Biochemist: How does a minibinder grip a helical surface where greasy side chains lie among charged and polar ones? The target is transcription elongation factor GreA from Candidatus Buchananbacteria.

Target sequence: MTAAKFAELSAELSRLVKTQPEAAAEVGRQAEMGDRSDNAGYAAAKARLRWMNDRIDELTNMLKRAVIIKPSATGRVGLGSMVTVEIAGRQKTFQILGSQETSPGEGIISQHSPIGAALLGKTAGETAKIKLKTGAAEYKIVKIE

Starting binder: DEEEEEERRRMMKRAARALIVLILAYKYAKEEGFSPETQREIAEAIETAAAAIRKLAKEQSDG

In silico complex, binder last:
């Protein structure tokens, strides 16, 4: 699930949760009118509430699974994370994968590499220090995806 | 009576599950720099879900 899709579904869930009490209240108002056999408004209100509750459950399940699978929602670098760092005023993005899936020329690094190991477990705003031939380099984590 | 209590329990479970996910989504939205409008919308939904849980919990303890 992309960040844009996550934002879209989160916004939809938020709107449904905010309006659900009003939808429940509308069902109660329609029930108090007393003539349910002729009241299409009561049937429509109940259908809307049922749809909203079902959609809330669906979105809750989808978003919960997405957060669990994508550790960046916990704010820490993990396997599969895309990490953007700042070095000397320039930004670079790395993807941290298992030791079998490295491609240094494309920014794909192993969790066991000096850069990968230094980034694992860090949060945005932290600095990772990495040893180089000429001394330590500092990588400030800008964002984790 | 039992149906009403079962429905209240179901509503509580729905609100609690949504609340947990919205809190995680809020943290993610802040870290990823989502729009202030999106962050505010999630925060408002968290407040609504929390209020619903408090209301249902009060009704359960009174019964």
């Amino acid at each position: 699930m992309t960040a844009a899709k996550f934002a879209e579904l989160s916004a939809e869930l938020s709107r449904l949760v905010k309006t659900q009490p009003e939808a429940a209240a509308e069902v109660g108002r329609q029930a108090e009118m007393g003539d349910r056999s002729d009241n299409a408004g009561y049937a429509a209100a109940k259908a809307r509430l049922r749809w909203m509750n079902d959609r809330i459950d669906e979105l809750t399940n989808m978003l919960k699974r997405a957060v669990i699978i994508k550790p960046s929602a916990t704010g820490r670098v993990g396997l599969g994370s895309m990490v953007t760092v700042e070095i000397a005023g320039r930004q670079k993005t790395f993807q941290i994968l298992g030791s079998q899936e490295t491609s240094p020329g494309e920014g794909i690094i192993s969790q066991h590499s000096p850069i990968g190991a230094a980034l694992l477990g860090k949060t945005a705003g932290e600095t990772a220090k990495i040893k180089l031939k000429t001394g330590a380099a500092e990588y400030k984590i800008v964002k984790i995806e | 009576d039992e149906e009403e209590e079962e429905e209240r329990r179901r509503m509580m479970k729905r609100a609690a599950r949504a609340l947990i996910v919205l809190i995680l989504a809020y943290k993610y939205a802040k870290e990823e720099g989502f729009s202030p409008e999106t962050q505010r919308e999630i925060a408002e939904a968290i407040e609504t879900a929390a209020a619903a849980i408090r209301k249902l919990a009060k009704e359960q303890s009174d019964g």

Structural biologist: It has to cover the nonpolar patches while accommodating their polar neighbours. Every structure and outcome here is computed, and none is measured. Initially, the binder's first helix lies against target Phe6, Leu13, Val17 and Leu63, with binder Arg14 pairing with target Asp57. On its second helix, Glu41 and Glu44 pair with target Arg15 and Lys18.

Biochemist: Taking that binder as the working design, what does Arg14Phe do?

Structural biologist: Predicted binding is much weaker. The ring still touches target Asn53 and Ile56 but cannot make the salt bridge to Asp57, and binder Ala-sized or larger neighbours aside, Val21 loses target Lys64. Nonpolar contact apparently cannot replace the charge.

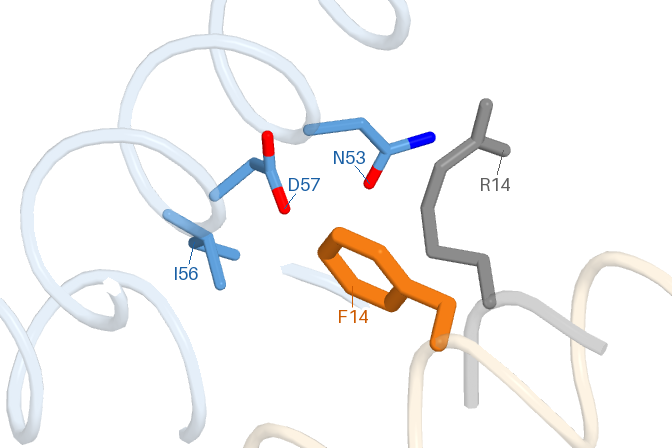
Arg14Phe near target Asn53, Ile56 and Asp57, with the old side chain gray, the new one orange and target residues blue. In every panel, a dashed line is a polar contact in that particular model; the text counts only contacts that most of the models share.

Biochemist: What about Phe34Tyr + Thr48Ile + Ala52Gln?

Structural biologist: Predicted binding is about the same, so these changes are dropped. In the binder's loop, Tyr34 trades contact with target Phe6 for a hydrogen bond to the Ala3 backbone. On the second helix, Ile48 meets target Val17, Lys18 and Pro21 just as threonine does, while position 52 stays unengaged.

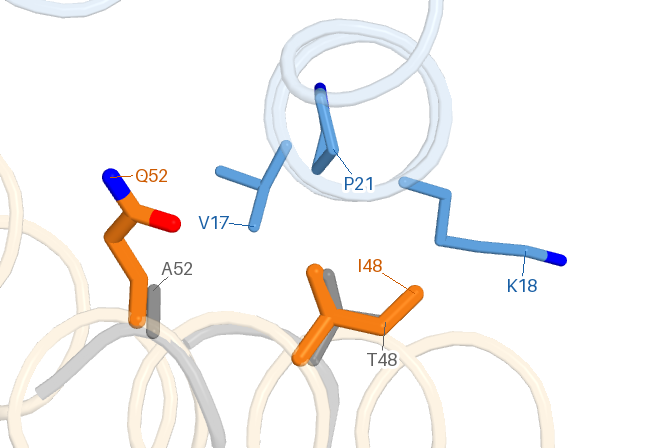
Thr48Ile and Ala52Gln with target Val17, Lys18 and Pro21.

Biochemist: And Val21Ala + Glu41Thr + Thr48Ile?

Structural biologist: Predicted binding is stronger, and this mutant becomes the working design. The binder shifts. On its first helix, Ala21 keeps target Thr60 and Lys64 but leaves Leu63. Thr41 exchanges the salt bridge with target Arg15 for contact with Ala7, and Ile48 rests against target Ser14 and Lys18. Binder Met11 gains target Gln20 and Pro21, and binder Ala18 gains target Leu13, though losses include binder Arg17's hydrogen bond to target Asn61. The smaller residue at 21 may let the helices resettle, but no single change can take the credit.

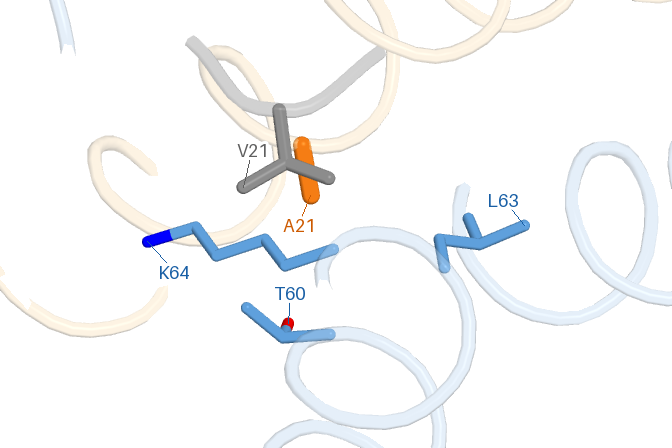
Val21Ala in superposed models, with target Thr60, Leu63 and Lys64.

Biochemist: From there, how does Tyr28Phe on the first helix fare?

Structural biologist: It weakens predicted binding. Tyrosine touches target Phe6 and Val67, whereas phenylalanine keeps only Phe6. The hydroxyl probably provides the reach to span both.

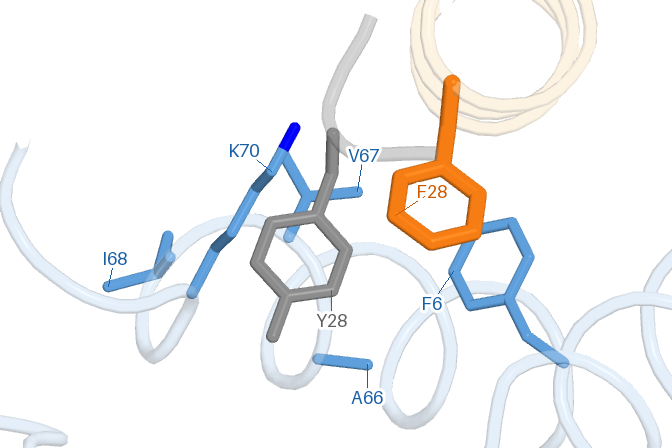
Tyr28Phe among target Phe6, Ala66, Val67, Ile68 and Lys70.

Biochemist: What happens with Arg14Tyr + Ala18His + Leu56Tyr?

Structural biologist: Predicted binding is far weaker, and the binder cannot be placed reliably. The bridge to target Asp57 is no longer possible. Larger rings might also crowd target Leu13 and Pro21, the partners of binder Ala18 and Leu56, but these effects cannot be separated.

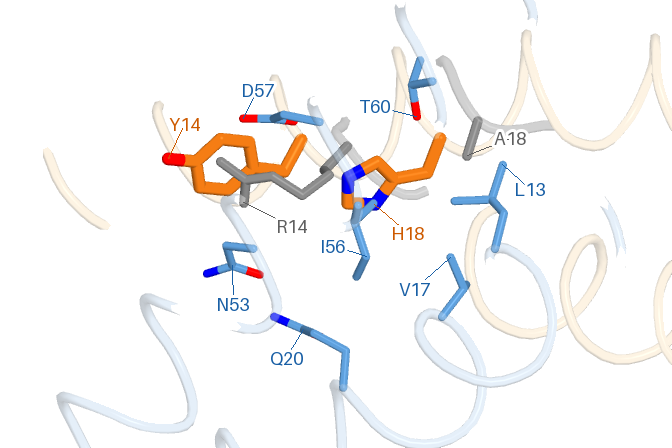
Ala18His and Arg14Tyr with target residues including Leu13, Ile56 and Asp57.

Biochemist: And Arg17Gln + Glu32Asp + Ala52Leu?

Structural biologist: This mutant has much weaker predicted binding and docks differently. Binder residue 17 goes from grazing target Thr60 and Lys64 to grazing Val67. Asp32, on the first helix, lacks glutamate's salt bridge to target Lys70, and Leu52 lacks alanine's contact with target Val17. Which change moves the binder is unclear.

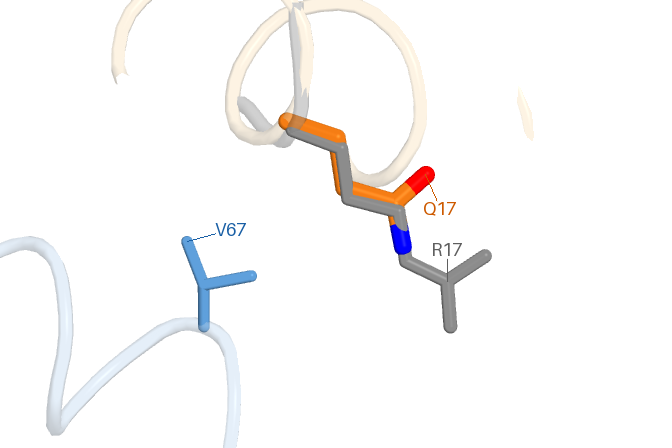
Arg17Gln in superposed models, with target Val67.

Biochemist: What does Phe34Arg do in the loop?

Structural biologist: Predicted binding becomes far weaker. Phenylalanine lies against target Ala3 and Phe6, while arginine keeps only Ala3 and brings its positive charge near target Lys70. Binder Ile42 picks up target Phe6, but binder Thr38 loses target Ala3. Lost aromatic contact and charge repulsion are both plausible causes.

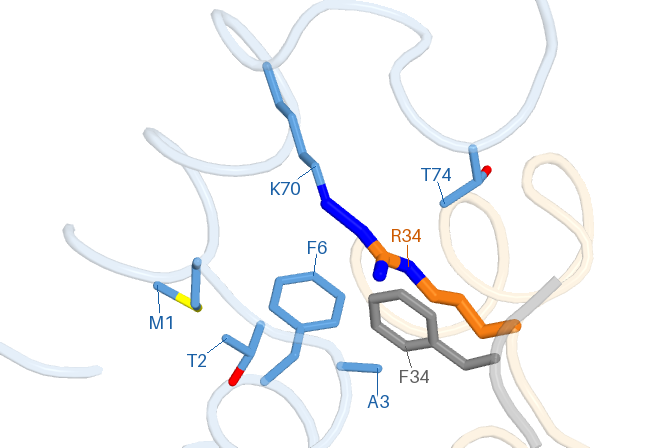
Phe34Arg with target residues including Ala3, Phe6 and Lys70.

Biochemist: How about Arg14Asn?

Structural biologist: The result is much weaker predicted binding. Asparagine holds none of arginine's contacts with target Asn53, Ile56 and Asp57, and the binder sits differently. Polarity seems insufficient without length and charge.

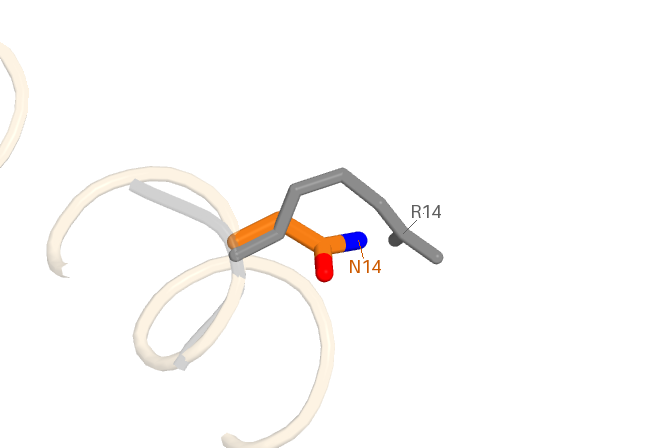
Arg14Asn in superposed models, with no target residue near enough to draw.

Biochemist: And Ile20Arg + Leu22Thr + Ala45Trp?

Structural biologist: Predicted binding is far weaker, with no dependable model of the complex. In the working design, Ile20 only brushes target Lys64, Leu22 covers target Ser10 and Leu13, and Ala45 meets that same serine from the second helix. Threonine may cover too little, or tryptophan may need too much room.

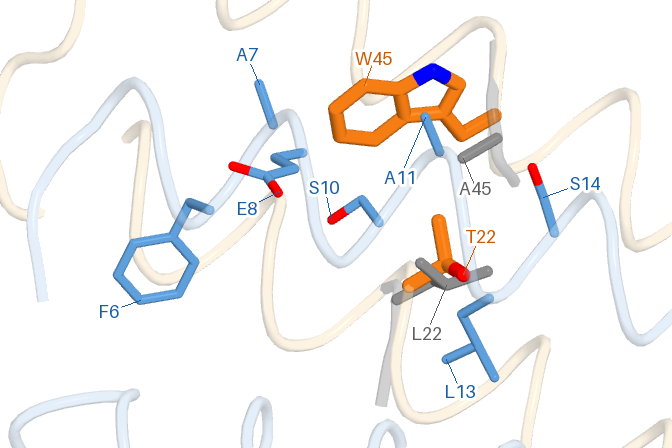
Ala45Trp and Leu22Thr overlaid on the working design, near target Phe6, Ser10, Leu13 and Ser14.

Biochemist: What comes of Met11Tyr + Ile42Gln + Ala45Asp?

Structural biologist: Binding is predicted to be weaker. Tyr11 keeps target Gln20 and Pro21 and hydrogen-bonds to the Val17 backbone. Asp45 trades target Ser10 for hydrogen bonds with Ala11 and Ser14. However, Gln42 only skims target Ser10, where isoleucine sits firmly, and binder Thr38, Thr41 and Ile48 lose target Ala3, Ala7 and Ser14, respectively. The new hydrogen bonds may not repay the lost packing and the cost of stripping water from polar groups.

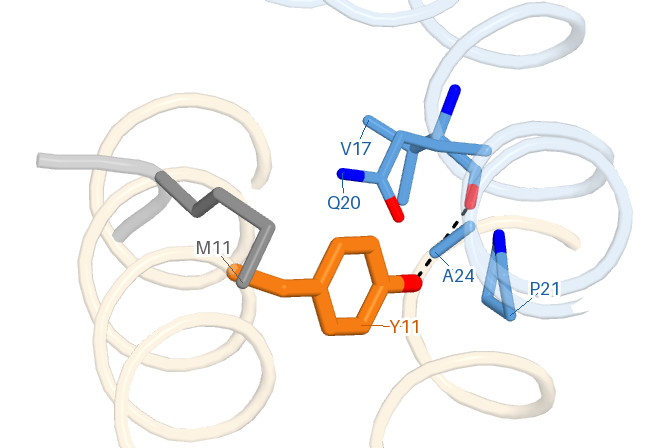
Met11Tyr with target Val17, Gln20, Pro21 and Ala24.

Biochemist: And Glu32Gln + Ala49Gln + Ala52Gly?

Structural biologist: They make predicted binding much weaker. Gln49 on the second helix now presses against target Val17, but Gly52 loses it, and the bridge to target Lys70 goes. The binder shifts, giving up contacts with target Ala3, Ser10 and Pro21. Glycine might also loosen the helix.

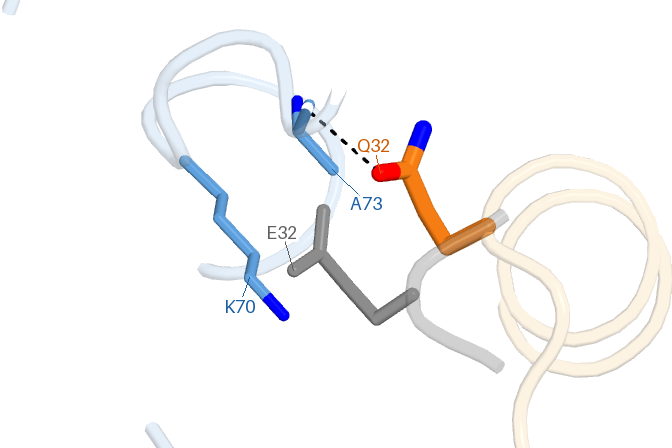
Glu32Gln with target Lys70 and Ala73.

Biochemist: What does Ala25Tyr do on the first helix?

Structural biologist: Predicted binding is weaker. Tyrosine keeps alanine's contact with target Phe6 and adds Leu63 and Ala66. Despite other gains, binder Tyr28 and Phe34 both lose target Phe6, suggesting that the new ring displaces useful neighbours.

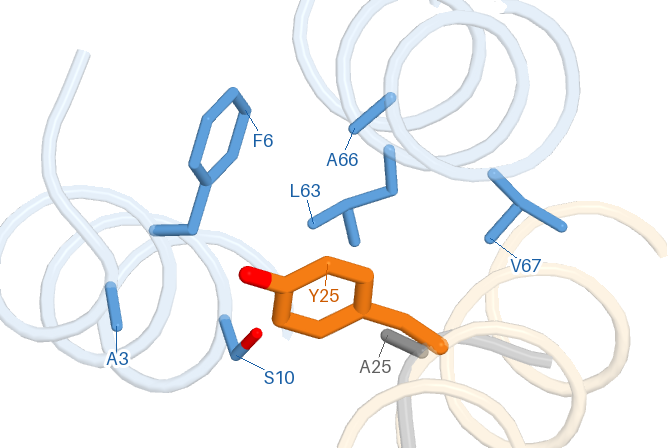
Ala25Tyr in superposed models, with target residues including Phe6, Leu63 and Ala66.

Biochemist: And Lys13Arg, on the same helix?

Structural biologist: Predicted binding is essentially unchanged. Neither side chain steadily touches the target, and a new contact between binder Ala52 and target Lys18 brings no evident benefit. The working design keeps lysine.

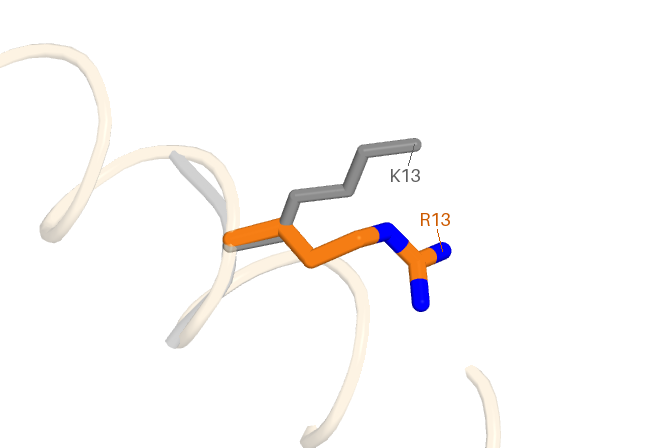
Lys13Arg in superposed models, with no target residue within drawing range.

Biochemist: What about Arg14Ser + Ala15Leu + Glu32Trp?

Structural biologist: Much weaker binding is predicted, and the binder's placement is uncertain. The charged partners of target Asp57 and Lys70 are gone, and leucine adds bulk where binder Ala15 just grazes target Val17. Losing Arg14 could be enough, judging from the single changes there.

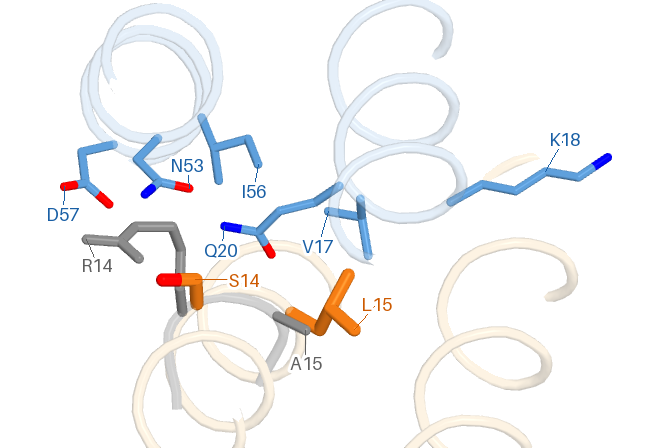
Arg14Ser and Ala15Leu overlaid on the working design, near target Val17, Asn53, Ile56 and Asp57.

Biochemist: How does Glu32Ser fare?

Structural biologist: It strengthens predicted binding and joins the working design. Serine gives up the salt bridge to target Lys70 and makes no lasting contact of its own, so the contacts do not explain the gain. That bridge appears dispensable, and its loss alone is unlikely to explain the earlier mutants involving position 32.

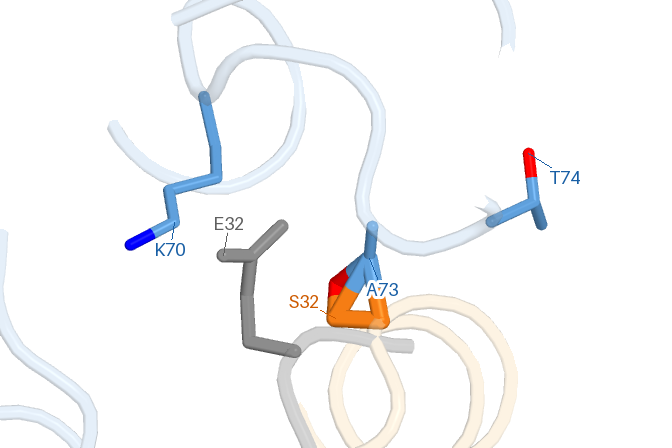
Glu32Ser with target Lys70, Ala73 and Thr74.

Biochemist: And Ala45Glu?

Structural biologist: Predicted binding is far weaker. Glutamate keeps target Ser10, reaches Ala11 and hydrogen-bonds to Ser14. Meanwhile, binder Thr41 loses target Ala7, and binder Ile42 moves from target Ser10 to Phe6. A long, charged side chain probably fits poorly where the helices approach closely, consistent with the mutants carrying aspartate or tryptophan here.

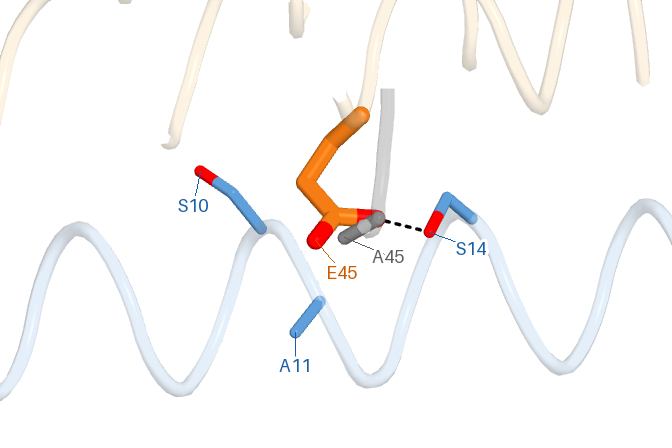
Ala45Glu with target Ser10, Ala11 and Ser14.

Biochemist: Which design comes out best overall?

Structural biologist: The one carrying Val21Ala + Glu32Ser + Glu41Thr + Thr48Ile, whose predicted binding is much stronger than the starting binder's.

Its sequence: DEEEEEERRRMMKRAARALIALILAYKYAKESGFSPETQRTIAEAIEIAAAAIRKLAKEQSDG

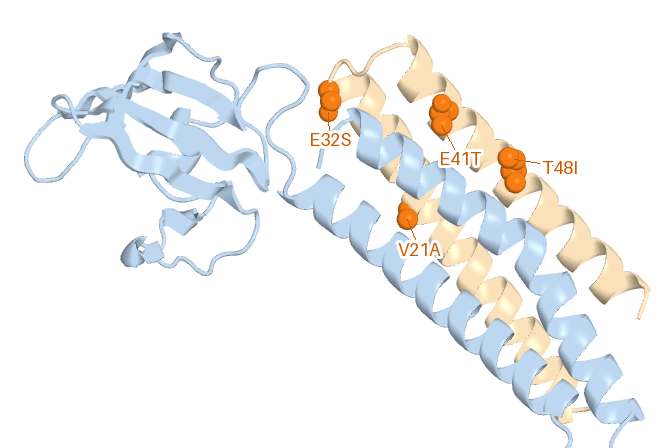
The whole final complex, with the target pale blue, the binder pale orange and side chains that differ from the start as orange spheres.

Biochemist: So what does this target want from a binder?

Structural biologist: The predictions favor arginine at binder position 14, lying along target Asn53 and Ile56 and pairing with Asp57. They also favor aromatic residues around target Phe6: tyrosine at 28 and phenylalanine at 34, with alanine at 25 leaving them room. Position 45 does best as alanine against target Ser10, and serine is preferred to glutamate at 32.

Support for Ala21, Thr41 and Ile48 applies only to the group. Binder Met11, Ala18, Leu22, Ala52 and Leu56 provide nonpolar cover for target Leu13, Val17 and Pro21, though none is tested alone. The predictions argue against removing the charge at 14, putting a positive charge at 34, or enlarging 25 or 45, even when the larger side chain makes new contacts of its own.